Mutating a minibinder against rice membrane-anchored ubiquitin-fold protein 4

The target is membrane-anchored ubiquitin-fold protein 4 from Oryza sativa subsp. japonica.

Target sequence: MAEKEEGKVAAEGGAEAEADEEVEVKFRLFDGSDIGPLRCNAVATTVAALKDRVVADWPKDKTIVPKTANDVKLISGGKILENDKNIAQCRAPFGDLPSTAITMHVVVQPSSAKSKPDKKTNKLPKTTRCSC

Starting binder sequence: SNNSSKARMRRRIREMRRMLRRMSFLLSELKDDKEYKEVAEIYKIYYEIWKQRLKKAEGGDYSPKVLSEGMVDNAREMLRELENMYMRAKRRQ

In silico complex, binder last:
Amino acid sequence: MAEKEEGKVAAEGGAEAEADEEVEVKFRLFDGSDIGPLRCNAVATTVAALKDRVVADWPKDKTIVPKTANDVKLISGGKILENDKNIAQCRAPFGDLPSTAITMHVVVQPSSAKSKPDKKTNKLPKTTRCSC
Amino acid sequence: SNNSSKARMRRRIREMRRMLRRMSFLLSELKDDKEYKEVAEIYKIYYEIWKQRLKKAEGGDYSPKVLSEGMVDNAREMLRELENMYMRAKRRQ
Repeated sequence: MAEKEEGKVAAEGGAEAEADEEVEVKFRLFDGSDIGPLRCNAVATTVAALKDRVVADWPKDKTIVPKTANDVKLISGGKILENDKNIAQCRAPFGDLPSTAITMHVVVQPSSAKSKPDKKTNKLPKTTRCSC
Repeated sequence: SNNSSKARMRRRIREMRRMLRRMSFLLSELKDDKEYKEVAEIYKIYYEIWKQRLKKAEGGDYSPKVLSEGMVDNAREMLRELENMYMRAKRRQ
């Protein structure tokens, strides 16, 4: 049996060269307006923390307002960012230039139970029709 | 003055039209890609809304609220991201 190692730190750091990097993060909303920019340490700041800031700073005059960070998705570099990653881990490995200014697209997706009033739904509890 | 404002809106319309045409192709190519399909699905929502806004602007509604500079900038950045995703998906082939 292989021995276990204790290590509850960020298991997948791998970006030690960027440990002190400060970045500016701007959150671009659908209508072209922005939240931020925020100055963030790229290694110390998680996506979960960014979502919390988006919710806290959300403009109240918008039609859709996230209730919690779970209603928010952040997209950058063609990827939906995962809560457990930090900003440094979310940078694309595409060979793009390193950047101290990052724009993240903000998508609000409330739970489907909230946006139910629009008709045109396809509810088919009829189950088990083989040929369909 | 008025002429310059209309010229700016017509340039936005042309640029957005060109970008949405390219986005339509890229979204179709990425919709089944194992890595990018979820992002493509989300970006298609933006694409459809911008398509409706473009239709209003082409119909003569030059209000900045219909097709703002920020929406065009957002679409330009999203198109760049879609191009990168597409190139990466092709390299896996």

All structures and outcomes described here are predictions from a model, and none has been measured in an experiment.

The first mutant, p.Arg12Asn/p.Lys37Arg, performs about as well in silico as the starting binder, which remains the incumbent, the best design so far and the parent of the next mutant. Binder positions 12 in helix 1 and 37 in helix 2 make no lasting contact with the target before or after, which probably explains their tolerance.

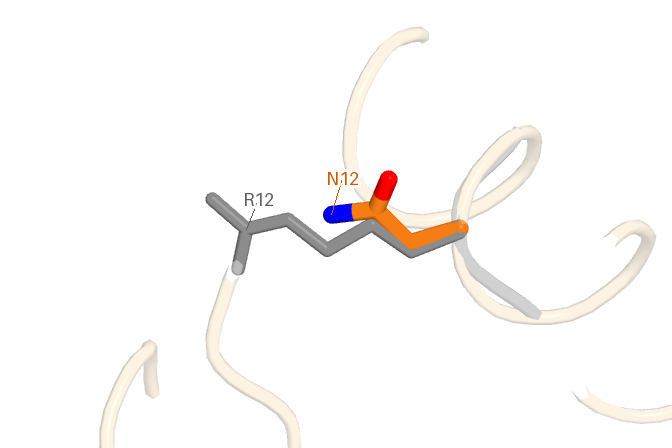
Binder mutation p.Arg12Asn, with the old binder overlaid on the new pose, the old side chain gray and the new orange; target residues, otherwise blue, are too distant to appear. Throughout, dashed lines are the polar contacts of just the one model drawn; the description keeps to bonds found in a majority of the models.

Mutant p.Asn84Arg outperforms the incumbent in silico and replaces it. Asn84 in helix 3 has no regular partner, whereas arginine lies against target Phe94, and binder Met85 joins it there. The longer side chain plausibly brings this target loop within reach, and its flat, charged tip suits an aromatic neighbor.

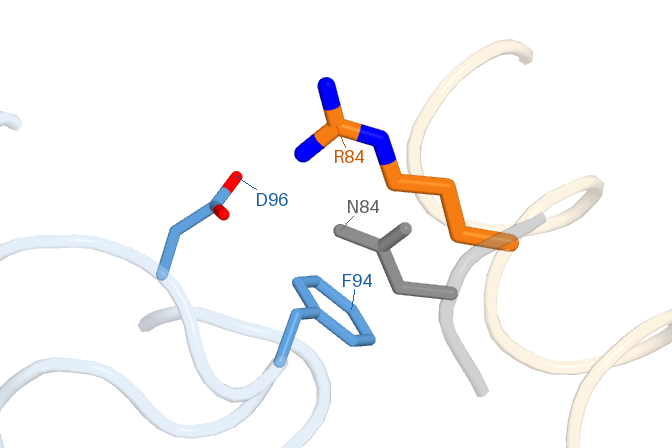
Binder mutation p.Asn84Arg with target Phe94 and Asp96.

With p.Asp32Gln/p.Gly70Pro, the binder outperforms the incumbent in silico by a wide margin, and both mutations are kept. Position 32 in helix 1 stays out of contact. In helix 3, Gly70 only grazes target Asp31 and Gly32, while proline settles against that glycine. Binder Tyr46 gains hydrogen bonds to the target backbone at Arg28 and Phe30, although binder Arg84 leaves target Phe94. A rigid ring may seat this loop better than flexible glycine does, but the paired mutations cannot be credited separately.

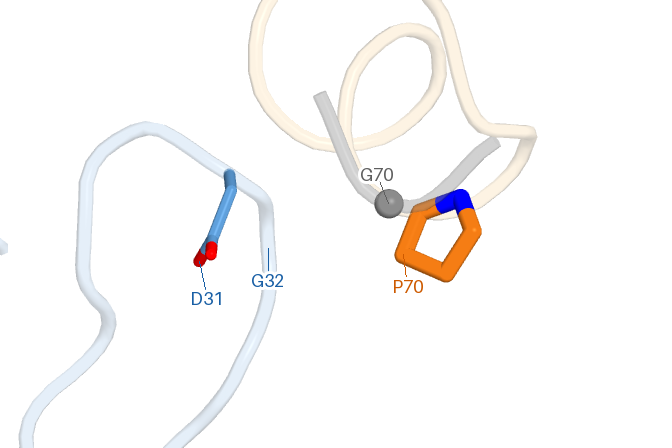
Binder mutation p.Gly70Pro with target Asp31 and Gly32.

Next, p.Trp50Phe/p.Pro70Lys underperforms in silico. Trp50 in helix 2 rests on target Phe30 and hydrogen-bonds to its backbone; phenylalanine lacks the ring NH for that bond and hardly reaches the residue. Lys70 still meets target Gly32, but without proline's rigidity. Either loss could be responsible.

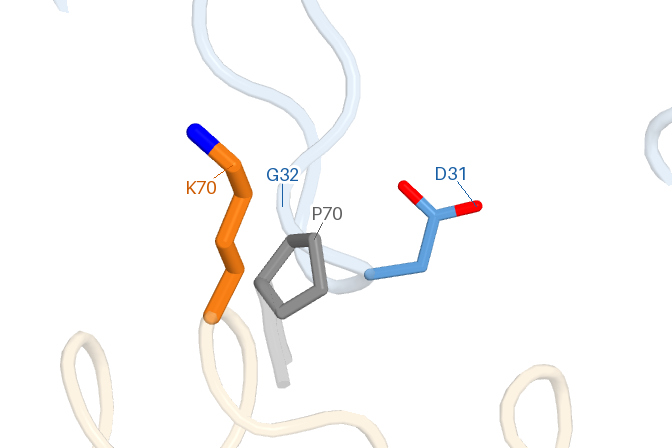
Binder mutation p.Pro70Lys beside target Asp31 and Gly32.

The pair p.Asn74Arg/p.Met85Tyr, both in helix 3, underperforms the incumbent in silico. Asn74 hydrogen-bonds to target His105 and to the backbone of target Leu29 and Phe30. Arginine keeps the histidine bond but loses those to the backbone, which a short amide seems better shaped to make. Tyr85 retains methionine's contact with target Gly78 and adds a backbone hydrogen bond there, without rescuing the mutant.

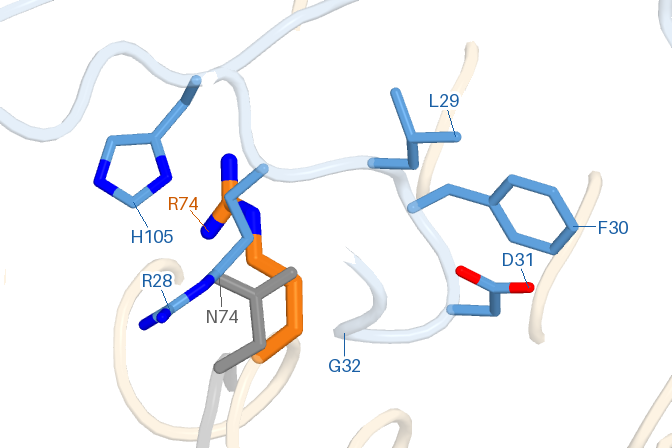
Binder mutation p.Asn74Arg with target Arg28 through Gly32 and His105.

Mutant p.Ile45Leu/p.Asn74Gln also underperforms in silico. In helix 2, Leu45 stays on target Gln109 but trades target Val107 for Phe30. Gln74 bonds to target His105 and the Arg28 backbone, giving up the backbone bonds to target Leu29 and Phe30. Glutamine carries asparagine's amide one carbon farther out, so exact reach may matter, though the leucine could share the blame.

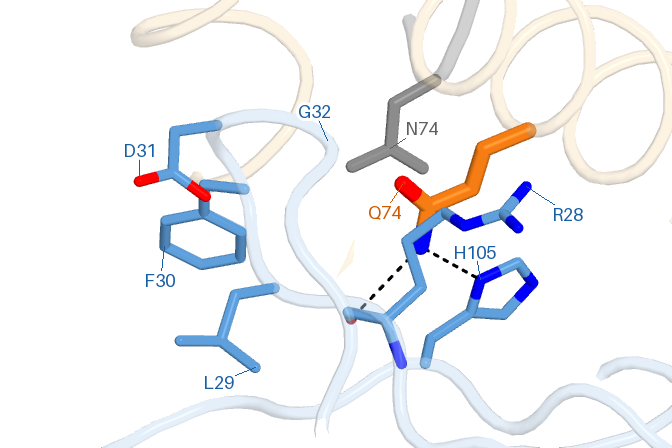
Binder mutation p.Asn74Gln with target Arg28 through Gly32 and His105.

On its own, p.Ile42Tyr roughly matches the incumbent in silico and is not retained. Ile42 in helix 2 sits among target Lys73, Ile75, Ile80 and Val107. Tyrosine exchanges target Ile75 for Gln109 and keeps the rest. This largely hydrophobic patch apparently accepts a ring without rewarding it.

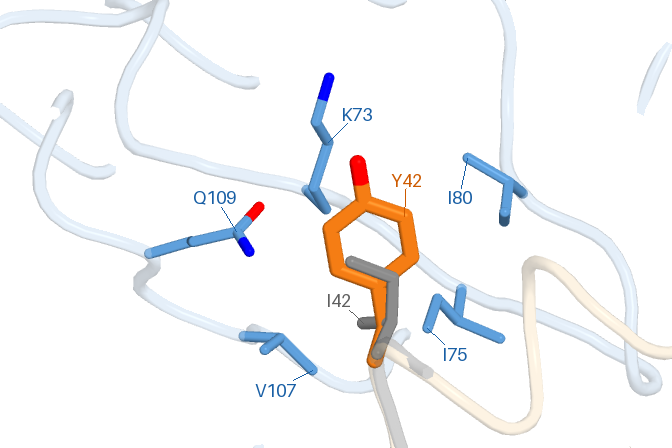
Binder mutation p.Ile42Tyr among target Lys73, Ile75, Ile80, Val107 and Gln109.

Restoring two starting residues, p.Pro70Gly/p.Arg84Asn underperforms in silico. Gly70 again only skims target Asp31 and Gly32, and binder Met71 loses its backbone-to-backbone hydrogen bond with target Asp31. Neither residue at position 84 holds a contact in this comparison, so the evidence points toward proline supporting the local fit, without isolating it.

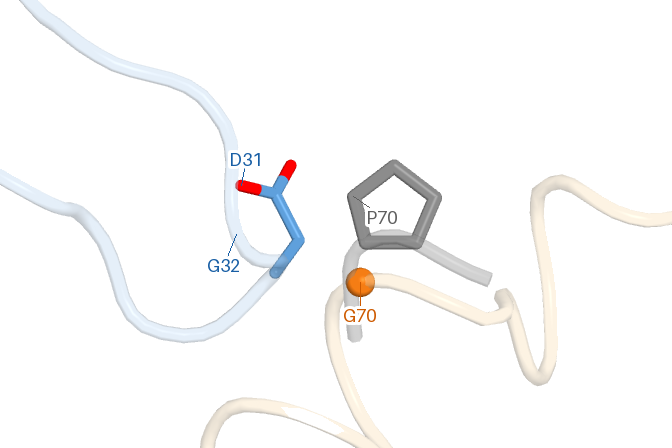
Binder mutation p.Pro70Gly near target Asp31 and Gly32.

The mutations p.Ile42Val/p.Glu81Asp leave performance in silico essentially unchanged, and the incumbent stays. The smaller valine touches the same target residues as isoleucine. In helix 3, Glu81 has only marginal contacts, while aspartate hydrogen-bonds to target His105. Binder Glu35 and Glu38 also gain salt bridges to target Lys79 and Lys119, respectively. Extra polar contacts evidently need not strengthen predicted binding.

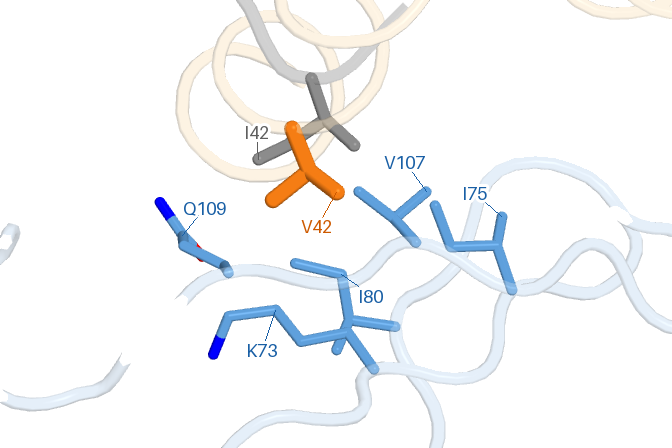
Binder mutation p.Ile42Val among target Lys73, Ile75, Ile80, Val107 and Gln109.

Mutant p.Val39Met is about level with the incumbent in silico and is set aside. Val39 in helix 2 leans on target Ile75 and Ile80, and methionine extends this to target Gly78 and Lys79. Meanwhile, binder Met85 leaves target Gly78 and binder Tyr46 loses its bond to target Phe30, so gains and losses may cancel.

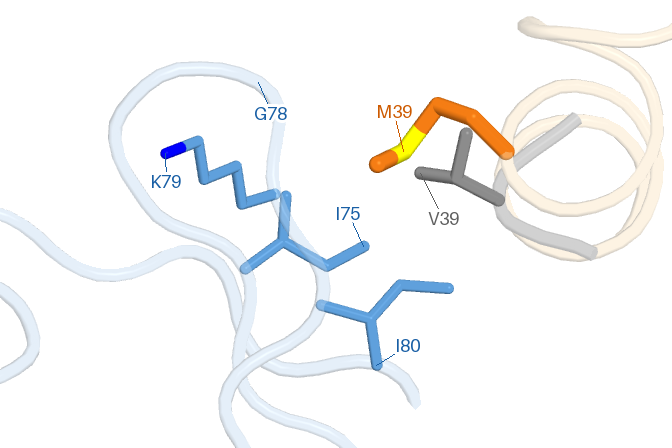
Binder mutation p.Val39Met with target Ile75, Gly78, Lys79 and Ile80.

The combination p.Pro70Tyr/p.Asn74Ser underperforms severely in silico. Tyr70 abandons target Gly32 and hydrogen-bonds to target Arg28 and Asp34. Ser74 also bonds to that arginine, but loses asparagine's bonds to target Leu29, Phe30 and His105. Over in helix 2, binder Ile45 separates from target Val107 and Gln109. Placing a bulky ring and a shortened side chain one turn apart seems to disturb the fit well beyond helix 3.

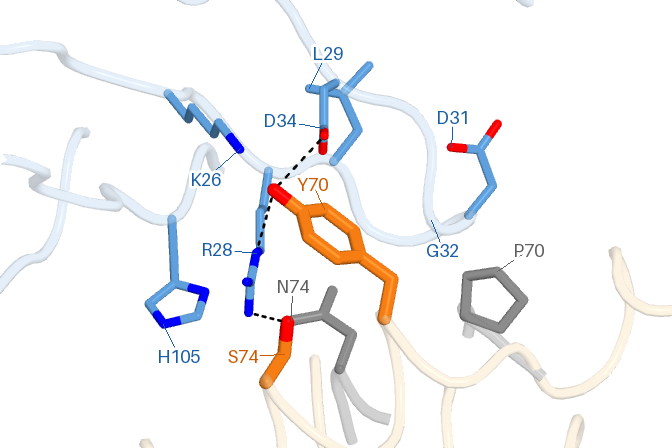
Binder mutations p.Pro70Tyr/p.Asn74Ser with target residues including Arg28, Leu29, Gly32, Asp34 and His105.

Carrying p.Val39Tyr/p.Glu81Leu, the binder underperforms the incumbent in silico. Tyr39 keeps target Ile80 but shifts from target Ile75 to Lys79, and binder Ile42 loses that same isoleucine. Leu81 comes to rest on target Gly77 and Gly78. Poorer coverage of the hydrophobic strand is one possible cost, and removing the charge at binder position 81 is another.

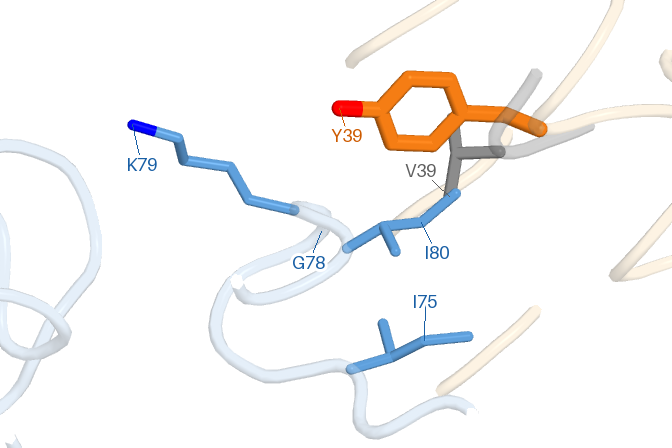
Binder mutation p.Val39Tyr with target Ile75, Gly78, Lys79 and Ile80.

For p.Arg53Tyr/p.Glu81Val, the result in silico is a near tie, and neither mutation is kept. Tyr53 in helix 2 preserves arginine's contact with target Phe30 and adds a hydrogen bond to target Thr63. Val81 has no persistent partner, which suggests that glutamate's charge and glancing contacts contribute little in this design.

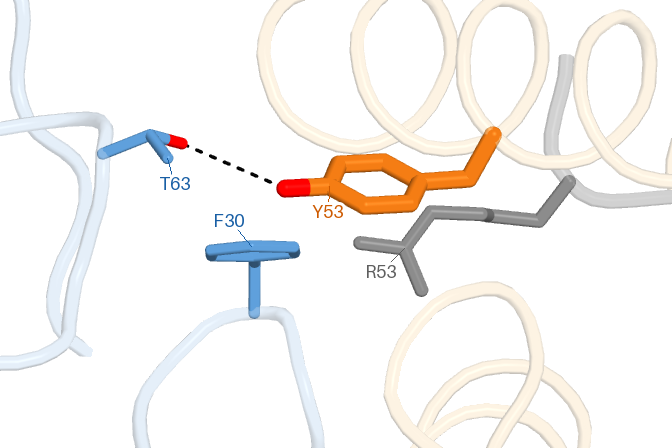
Binder mutation p.Arg53Tyr with target Phe30 and Thr63.

Mutant p.Ser24Arg/p.Tyr46Leu outperforms the incumbent in silico, and both mutations go forward. Position 24 in helix 1 remains outside the interface. Tyr46 in helix 2 touches target Leu29, Phe30, Val106 and Val107 and hydrogen-bonds to the target backbone; leucine keeps only the nonpolar contacts with target Phe30 and Val107. These losses do not explain the improvement. Leucine might spare the cost of burying a hydroxyl, or Arg24 might favor the binder's helical fold.

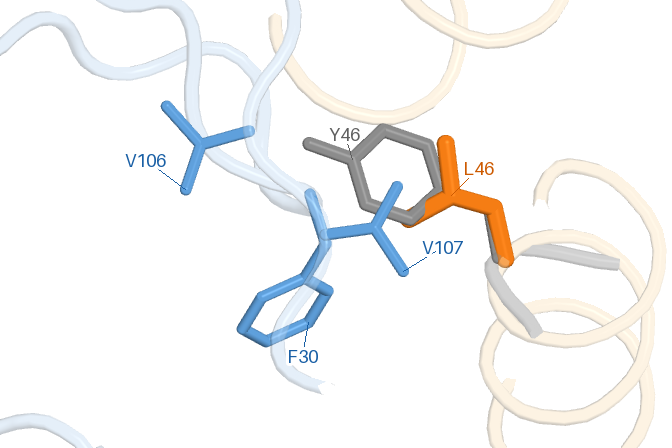
Binder mutation p.Tyr46Leu with target Phe30, Val106 and Val107, the old binder overlaid on the new pose.

Against this incumbent, p.Glu35Tyr/p.Ile49Leu underperforms in silico. Glu35, in a binder loop, brushes target Lys79, while tyrosine finds no regular partner. Leu49 in helix 2 meets target Phe30 and Ile64 just as isoleucine does. The direct contacts explain little, though lost charge attraction may matter, as may binder Val39 and Ile42 slipping off target Ile75 and Lys73, respectively.

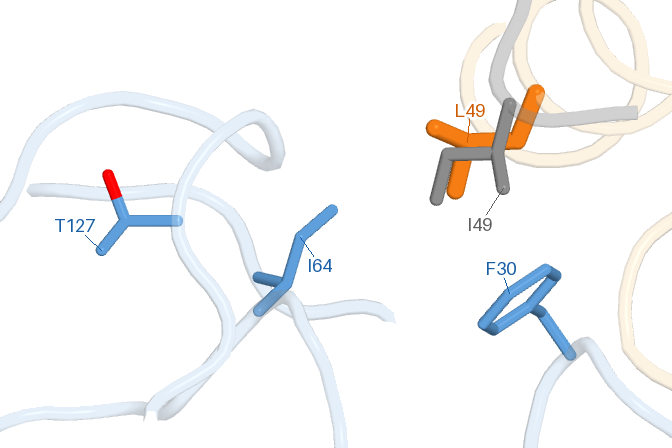
Binder mutation p.Ile49Leu with target Phe30, Ile64 and Thr127.

The pair p.Ile42Trp/p.Tyr47Val performs on a par with the incumbent in silico and is dropped. Like tyrosine before it, Trp42 swaps target Ile75 for Gln109 while holding target Lys73, Ile80 and Val107. Position 47 in helix 2 engages the target in neither form. Side-chain size again appears flexible at binder position 42.

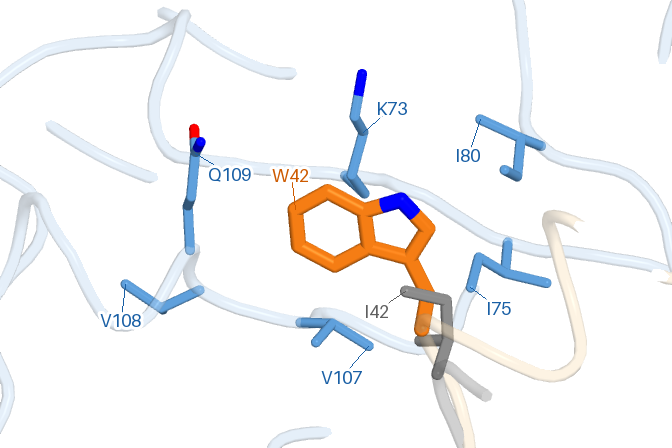
Binder mutation p.Ile42Trp with target residues including Lys73, Ile75, Ile80, Val107 and Gln109.

With p.Tyr43Met/p.Glu81Asp, the binder slightly outperforms the incumbent in silico and takes its place. Met43 in helix 2 keeps tyrosine's contact with target Ile75, where a flexible nonpolar chain may fit more easily. Glu81 only skirts target Gly78 and His105, but Asp81 lies against target Phe94, and binder Met78 now meets target His105. The same aspartate brings no gain when paired with p.Ile42Val, so this small benefit may depend on Met43 or the changed background.

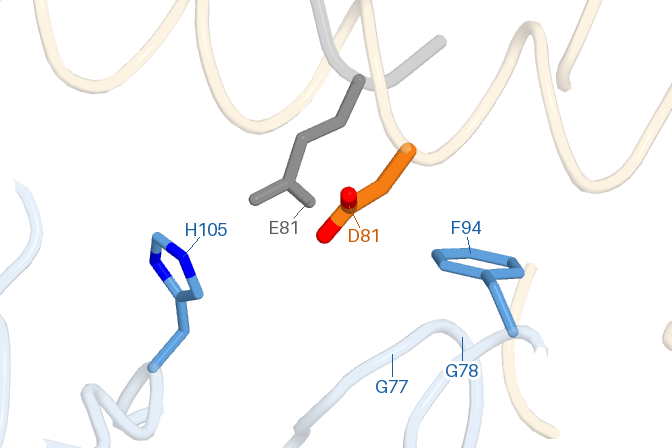
Binder mutation p.Glu81Asp with target Gly77, Gly78, Phe94 and His105.

In helix 3, p.Asp81Glu/p.Arg88Lys underperforms in silico. Asp81 and Arg88 both rest against target Phe94. Glutamate turns instead to the backbone of target Gly77 and Gly78, lysine scarcely reaches the ring, and binder Arg84 loses it too. Since both charges are preserved, side-chain length and shape around this aromatic residue probably account for the decline.

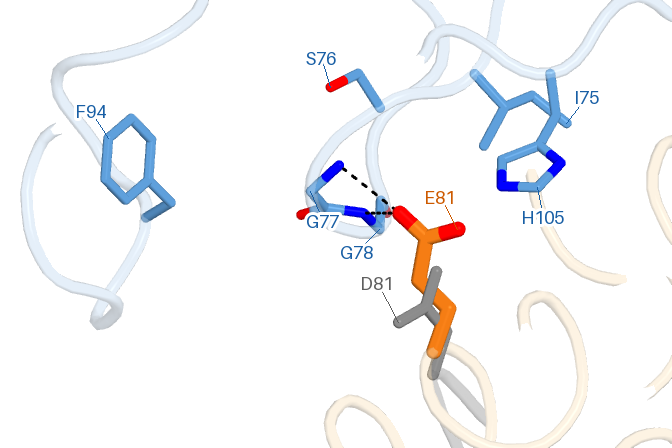
Binder mutation p.Asp81Glu with target Ile75 through Gly78, Phe94 and His105.

Mutant p.Gln52Ser makes no appreciable difference in silico and is not adopted. Neither side chain at this helix 2 position holds on to the target. Elsewhere, binder Lys44 gains a salt bridge to target Asp118 while binder Glu77 loses one to target Arg28, apparently with little net effect.

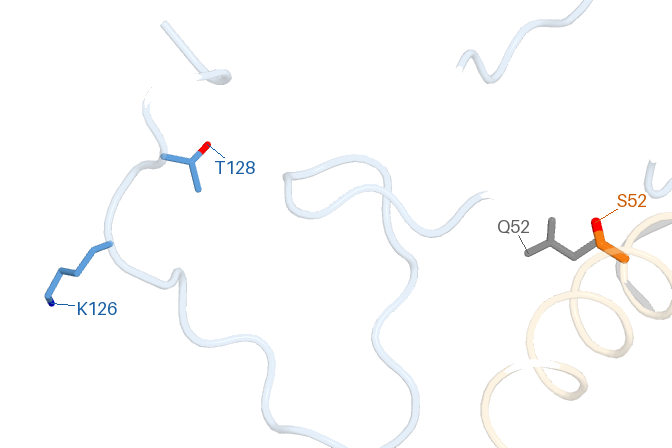
Binder mutation p.Gln52Ser with target Lys126 and Thr128.

The best design overall carries p.Ser24Arg/p.Asp32Gln/p.Tyr43Met/p.Tyr46Leu/p.Gly70Pro/p.Glu81Asp/p.Asn84Arg. It far outperforms the starting binder in silico, and its interface is predicted with confidence.

Final binder sequence: SNNSSKARMRRRIREMRRMLRRMRFLLSELKQDKEYKEVAEIMKILYEIWKQRLKKAEGGDYSPKVLSEPMVDNAREMLRDLERMYMRAKRRQ

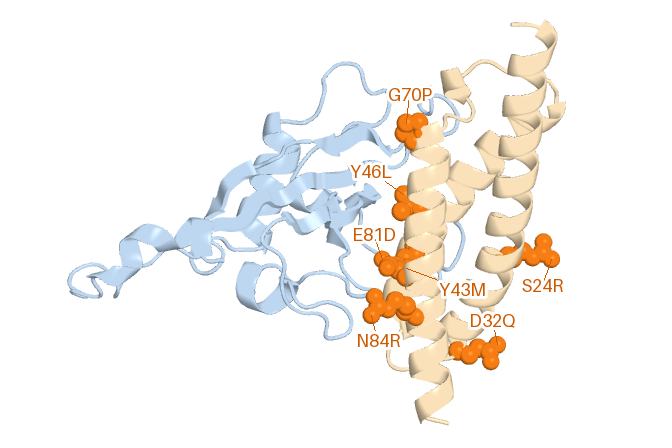
The final complex, with the target pale blue, the binder pale orange and side chains that differ from the start as orange spheres.

The predictions favor a binder whose helix 2 lays a nonpolar face across target Ile75, Ile80, Val107 and Phe30. Binder Val39, Ile42, Met43, Ile45, Leu46 and Ile49 supply that face, and Trp50 adds a hydrogen bond to the backbone of target Phe30. Extra bulk brings no evident benefit: binder position 42 tolerates valine through tryptophan, and position 39 accepts methionine, although the mutant with tyrosine there falls behind.

On helix 3, the predictions favor compact, rigid Pro70 against target Gly32, and the short amide of Asn74 bonded to target His105 and the backbone of target Leu29 and Phe30. Binder Met71 and Glu77 complete this region by pairing with target Asp31 and Arg28. Farther along, the preferred arrangement gathers a short Asp81 and the long side chains of Arg84, Met85 and Arg88 around target Phe94, with Arg84 the only gain shown by a single mutation.

For predicted binding, the main things to avoid are replacing binder Pro70 or Asn74, especially together, and loosening the contacts around target Phe94. Most of this evidence comes from paired mutations, so individual assignments remain inferences, but the predictions favor side chains of suitable length and shape over simply adding hydrogen bonds or salt bridges.